Researcher: The target is a dodecin domain-containing protein from a Nitrososphaerota archaeon: MFKFHMIGTIGFESEILSSVTENIDKFIEEMTKQHGSTFKLIDIKFSSAAKPVEGTRQNSDVNYSALVIYEV

The starting minibinder is: SRVYERYYVAVEGETGTVLIDLGDDRGAVDLLKRLFDEFVEKMSPESLEREYRRLLSEPGITERARRGLRRLYEFLMRELAQ

Computed backbone of the complex, before any changes:
């Protein structure tokens, strides 16, 4: 028996956390509407990293990254 | 803010599975699906080669899509030789 799978990944990156989380939610909603039960969320991987800031002050600039792994 | 996408095709055969990295080329996924569908429908080396060559001739085909098609074609031909 032969089977064909498409495995996709989509990454979101932003200095604004809510931008990343809102993009993930919107993507899942859109894929669920488009593909119904054939859409399968496999995993979400999240990371954050402090960004160097020029000058003498320390601040909380952070780059947020998420990777959504899915199948259809 | 940035968004980036990557696509893979996995085909399960009788002797194993091939995993093909198609980068950000969603169109390549469709080309591989068309080759796979011809294979499943005909189960014939001749029809598979004909469709493979036809798909390689699609206008605007990328090098990534060519490599993906070749990897799938070679896998399916090996499966037929079983």
């Amino acid at each position: 028996m032969f089977k064909f799978h498409m495995i996709g990944t989509i990454g979101f990156e932003s200095e604004i956390l809510s931008s990343v989380t809102e993009n993930i939610d919107k993507f899942i909603e859109e894929m669920t509407k488009q593909h119904g039960s054939t859409f399968k969320l496999i995993d979400i991987k999240f990371s954050s990293a402090a960004k160097p800031v020029e000058g003498t002050r320390q601040n909380s600039d952070v780059n947020y990254s998420a990777l959504v792994i899915y199948e259809v | 803010s940035r968004v980036y996408e990557r696509y893979y095709v996995a085909v399960e055969g009788e002797t194993g599975t091939v995993l093909i990295d198609l980068g950000d080329d969603r169109g390549a996924v469709d080309l591989l699906k068309r080759l796979f569908d011809e294979f499943v429908e005909k189960m014939s080396p001749e029809s598979l080669e004909r469709e493979y060559r036809r798909l390689l001739s699609e206008p605007g085909i990328t090098e990534r899509a060519r490599r993906g098609l070749r990897r799938l074609y070679e896998f399916l031909m090996r499966e037929l030789a079983q």

Modeller: All structures and effects here are computed predictions, not measurements.

Researcher: Binder Y4 touches target G11, Y7 touches target M6, and A10 pairs backbones with target H5. What would you anticipate from Y4->T, Y7->V and A10->L?

Modeller: Essentially no change in predicted binding, so the starting design remains our template. L10 packs against target H5 and I7, perhaps offsetting the packing lost at binder positions 4 and 7.

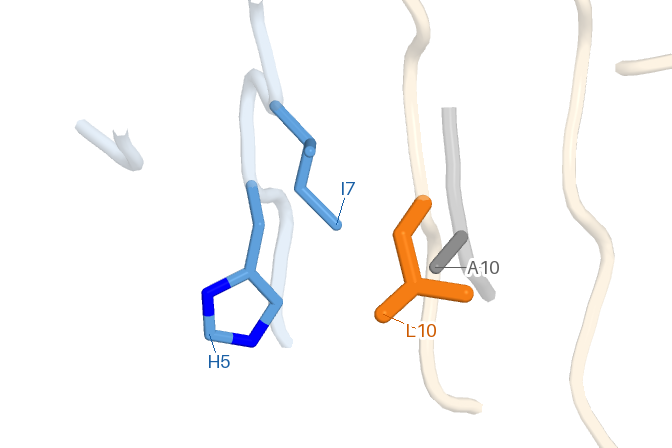
A10->L, with the old side chain gray, the new orange, and target H5 and I7 blue. Here and below, any dashes link polar atoms that lie close in one sampled model; the description keeps to bonds found in a majority of the models.

Researcher: Binder V29, on the first helix, rests against target M6. Is V29->D enhancing, neutral or detrimental?

Modeller: Neutral, as modelled. Aspartate still reaches M6, suggesting this spot is exposed enough to tolerate charge.

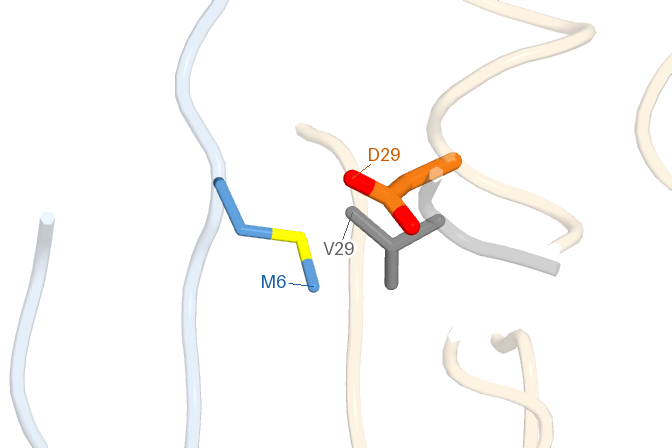
V29->D beside target M6.

Researcher: Binder S1 grazes target E13 and S14, E5 touches target I10, and E12 touches target K3 and H5. What happens with S1->D, E5->N and E12->Q?

Modeller: Predicted binding improves, and this becomes the template. D1 hydrogen-bonds to target S14, N5 still meets I10, and Q12 keeps only its backbone bond to K3. The new bond may help, but this step isolates no mutation.

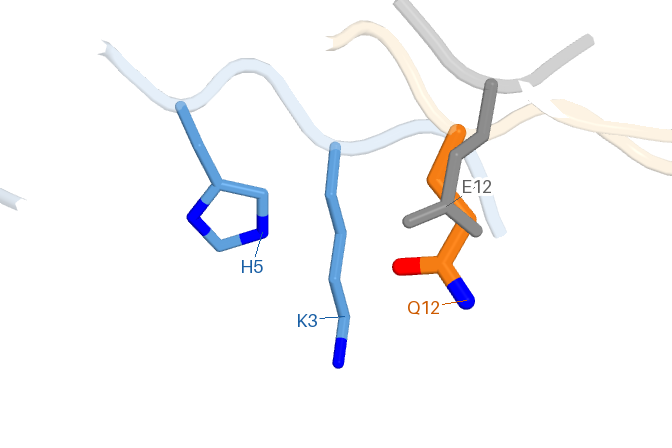
E12->Q beside target K3 and H5.

Researcher: What would you expect from reverting that backbone-paired residue alone, Q12->E?

Modeller: Essentially no predicted change, so Q12 stays. Glutamate regains its packing and its hydrogen bond to target H5 without benefit, so the previous gain probably comes from D1, N5 or both.

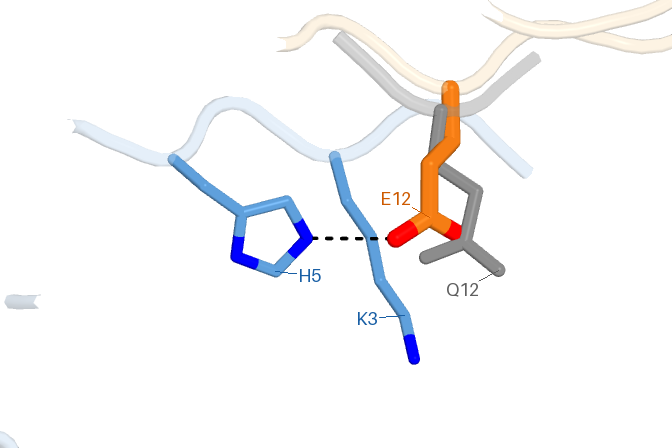
Q12->E beside target K3 and H5.

Researcher: Binder R2 pairs with target E13, while V9, E14 and R26 touch target F4, F2 and M6 respectively. How would you classify R2->H, V9->N, E14->Y and R26->V?

Modeller: Strongly detrimental in the prediction, which cannot place the binder reliably. Polar asparagine against target F4 could be costly, but there are no trustworthy contacts to check.

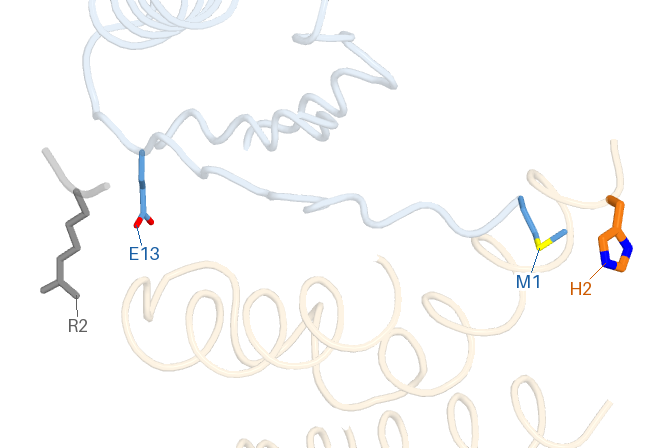
R2->H, laid onto the template's pose, with target M1 and E13.

Researcher: Binder D1, Y8 and V29 lie against target S14, I7 and M6. What happens with D1->N, Y8->W and V29->L?

Modeller: Predicted binding weakens. N1 keeps the hydrogen bond but loses packing, and W8 still touches I7. L29 adds target F4, while binder R26 leaves M6. Losing D1's charge or adding bulk might be responsible.

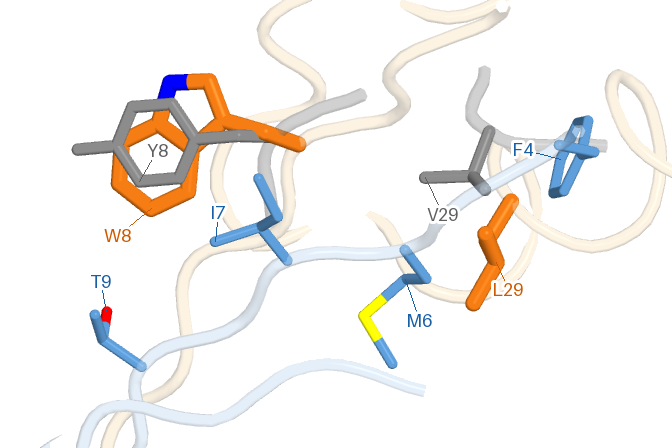
Y8->W and V29->L with target F4, M6, I7 and T9.

Researcher: Binder Y7, Q12 and L32 meet target M6, K3 and F4. What do you anticipate from Y7->L, Q12->H and L32->M?

Modeller: A predicted decline. Each keeps its partner, and H12 adds packing against K3, so the contacts don't explain it.

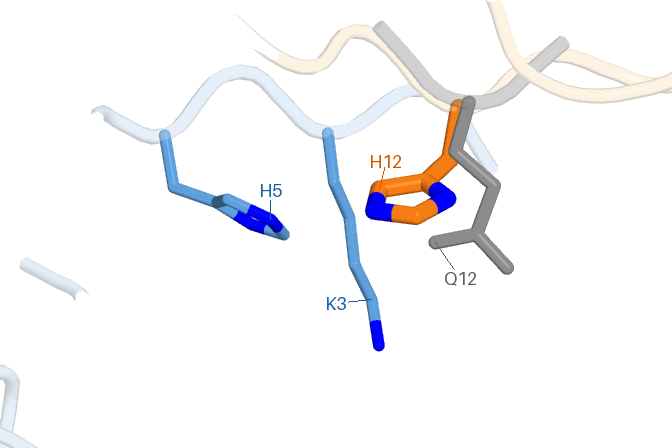
Q12->H beside target K3 and H5.

Researcher: Binder A10 offers target H5 only backbone pairing. Is A10->R enhancing, neutral or detrimental?

Modeller: Enhancing, by prediction, and it joins the template. Arginine keeps the pairing and forms a salt bridge with target E71, while binder L76 gains contact with target F2. A long, positive side chain reaching an acid beyond alanine's range is the likely reason.

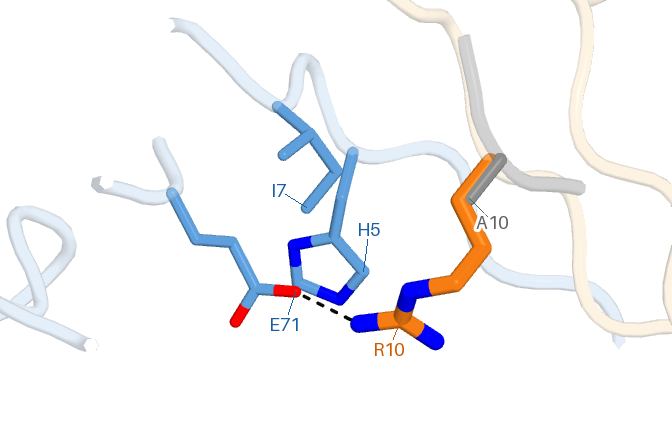
A10->R with target H5, I7 and E71.

Researcher: Binder R6 and Y8 pair with target T9 and I7, K42 has no lasting contact, and M43 grazes target F2. What happens with R6->H, Y8->D, K42->R and M43->F?

Modeller: Predicted binding improves, and all four enter the template. The backbone pairing holds and R42 stays clear, though D8 gives up packing against I7 and binder L76 leaves F2. F43 now settles against F2, a plausible aromatic gain that cannot be separated from the other mutations.

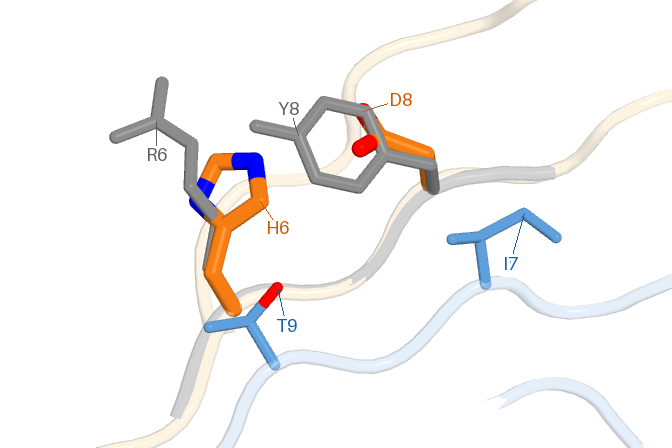
Y8->D and R6->H beside target I7 and T9.

Researcher: Binder F36 covers target F2, K3 and F4. What would you expect from F36->W?

Modeller: Essentially no change in modelled binding, so F36 stays. Tryptophan covers the same residues, suggesting either aromatic side chain suffices.

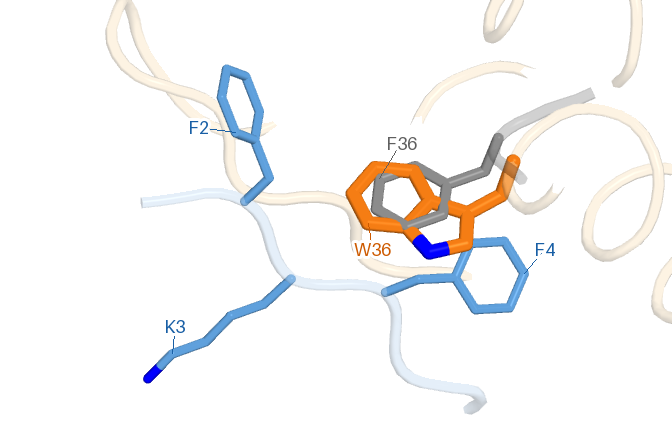
F36->W against target F2, K3 and F4.

Researcher: Binder D1 now hydrogen-bonds to target S14 and S19, while N5 and D8 meet target I10 and I7. How would you classify D1->S, N5->E and D8->H?

Modeller: Detrimental to predicted affinity. E5 and H8 keep their contacts, but S1 loses those hydrogen bonds and binder Y4 slips off target E13. Aspartate probably suits the target's serine hydroxyls better, though the other mutations may contribute.

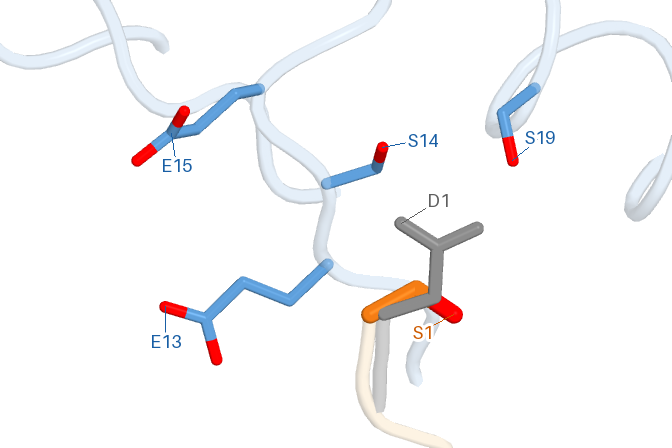
D1->S with target E13, S14, E15 and S19.

Researcher: What happens with N5->H alone, at the contact with target I10?

Modeller: Predicted binding gets much weaker. The binder sits differently, with its histidine against target F12. The ring may fit poorly beside I10.

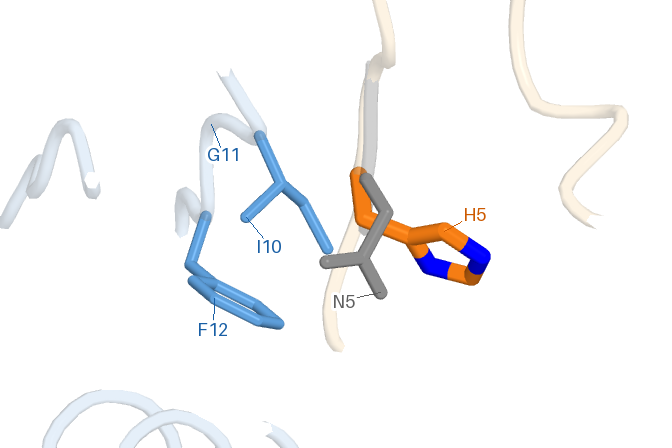
N5->H, with the old binder laid onto the new pose, near target I10, G11 and F12.

Researcher: Binder N5 meets target I10, R10 meets target H5 and E71, and Q12 pairs with target K3. What do you anticipate from N5->E, R10->S and Q12->E?

Modeller: A large predicted decline. E5 and E12 keep their partners, but S10 retains only backbone pairing, and binder D1 and Y4 lose some packing. Given the earlier single mutations, the missing salt bridge is a likelier cause than E12, although E5 may share the blame.

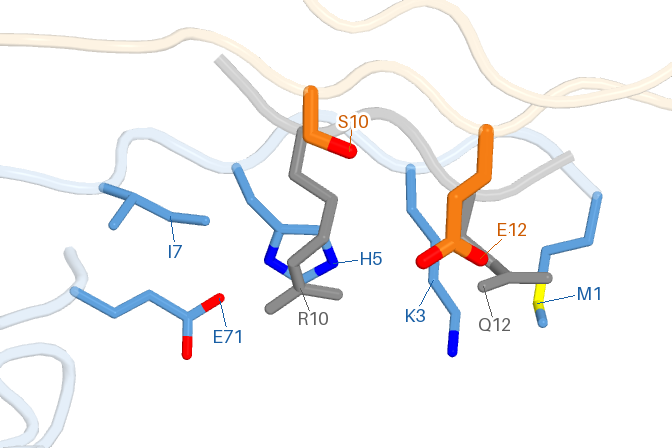
R10->S and Q12->E with target K3, H5 and E71.

Researcher: Binder V3 nestles against target I10 and F12. Is V3->A enhancing, neutral or detrimental?

Modeller: Strongly detrimental, as computed. Alanine only skims target G11 and F12. Binder D1 and Y4 also lose packing, though D1 gains a backbone bond to target E13. Valine's branches probably fill this hydrophobic patch and anchor the strand's end.

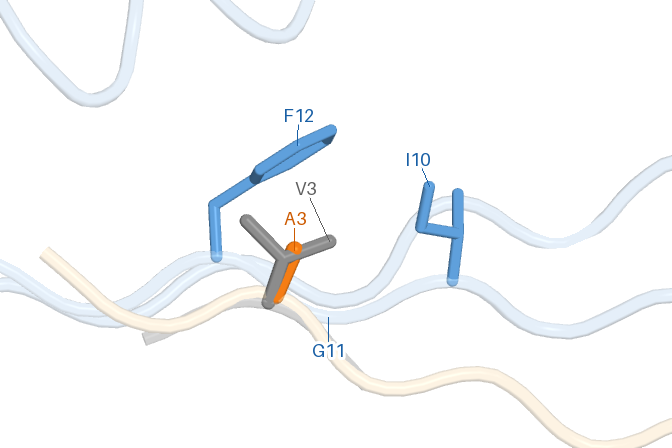
V3->A beside target I10, G11 and F12.

Researcher: Binder Y7, Q12 and K33 meet target M6, K3 and F4, and F36 spans target F2 to F4. What happens with Y7->H, Q12->M, K33->R and F36->D?

Modeller: Predicted binding falls sharply, and no dependable arrangement emerges. Putting a charge against the target's phenylalanines is a plausible cause, but any of these mutations could matter.

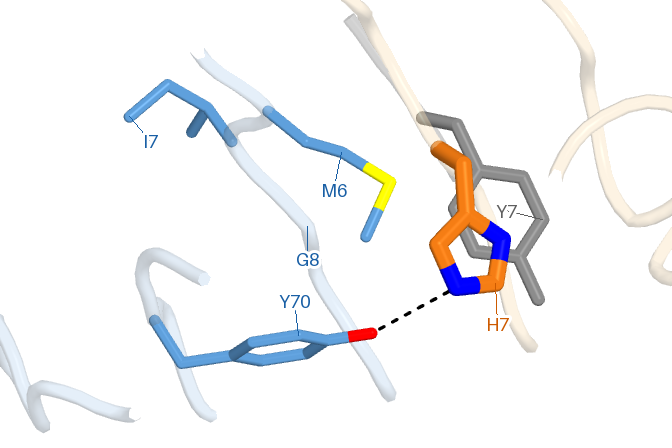
Y7->H with target M6, I7, G8 and Y70.

Researcher: Binder D1 bonds to target S14 and S19, while N5, H6 and E14 meet target I10, T9 and F2. What would you expect from D1->S, N5->E, H6->D and E14->P?

Modeller: A decline in modelled binding. D6 and P14 hold their contacts, but S1 and E5 hardly reach the target. Those losses seem to outweigh new packing by binder Y4 and L76 against target T9 and F2.

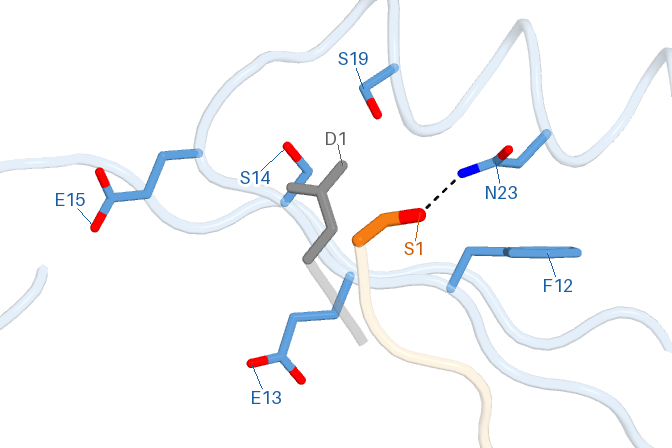
D1->S with target F12, E13, S14, S19 and N23.

Researcher: Binder Y4 touches target G11, E13 and L67, F36 covers target F2 to F4, and F39 touches target F2. How would you classify Y4->S, F36->M and F39->D?

Modeller: Strongly detrimental to predicted affinity. S4 keeps only backbone pairing, M36 loses K3, D39 disengages, and binder R10's salt bridge breaks. Binder F75 and L76 reach F2, but apparently cannot replace the lost aromatic packing.

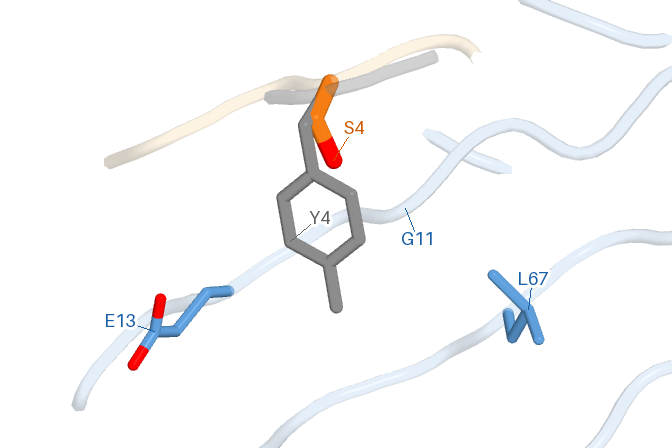
Y4->S beside target G11, E13 and L67.

Researcher: Which design comes out best?

Modeller: The template carrying S1->D, E5->N, R6->H, Y8->D, A10->R, E12->Q, K42->R and M43->F, predicted to bind far better than the start: DRVYNHYDVRVQGETGTVLIDLGDDRGAVDLLKRLFDEFVERFSPESLEREYRRLLSEPGITERARRGLRRLYEFLMRELAQ

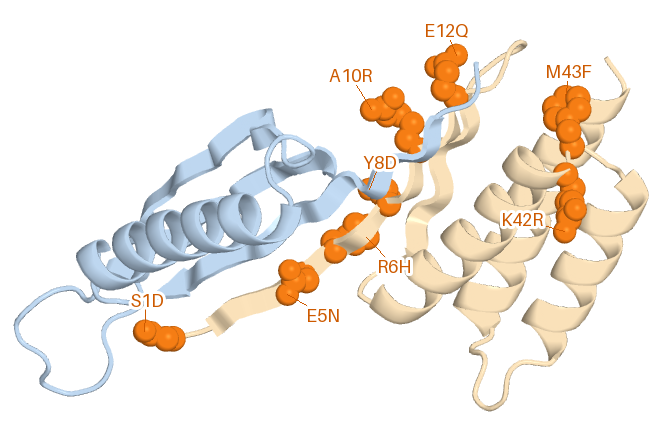
The final complex, with the target pale blue, the binder pale orange and mutated side chains as orange spheres.

Researcher: What does this target want from a binder?

Modeller: The predictions favor a strand that pairs backbones with target K3 through E13. Single mutations support valine at binder position 3 against target I10 and F12, and arginine at 10 reaching target E71. Combined mutations suggest aspartate at 1 for target S14 and S19, tyrosine at 4, a small amide at 5, and aromatics at 36, 39 and 43 around target F2. Binder Y7, V9 and L32 cover target M6 and F4, while positions 12 and 29 tolerate an acid.

They disfavor shrinking binder V3 or placing histidine at 5 and, less certainly, removing the salt bridge or setting polar side chains at 9, 36 or 39 against the target's phenylalanines.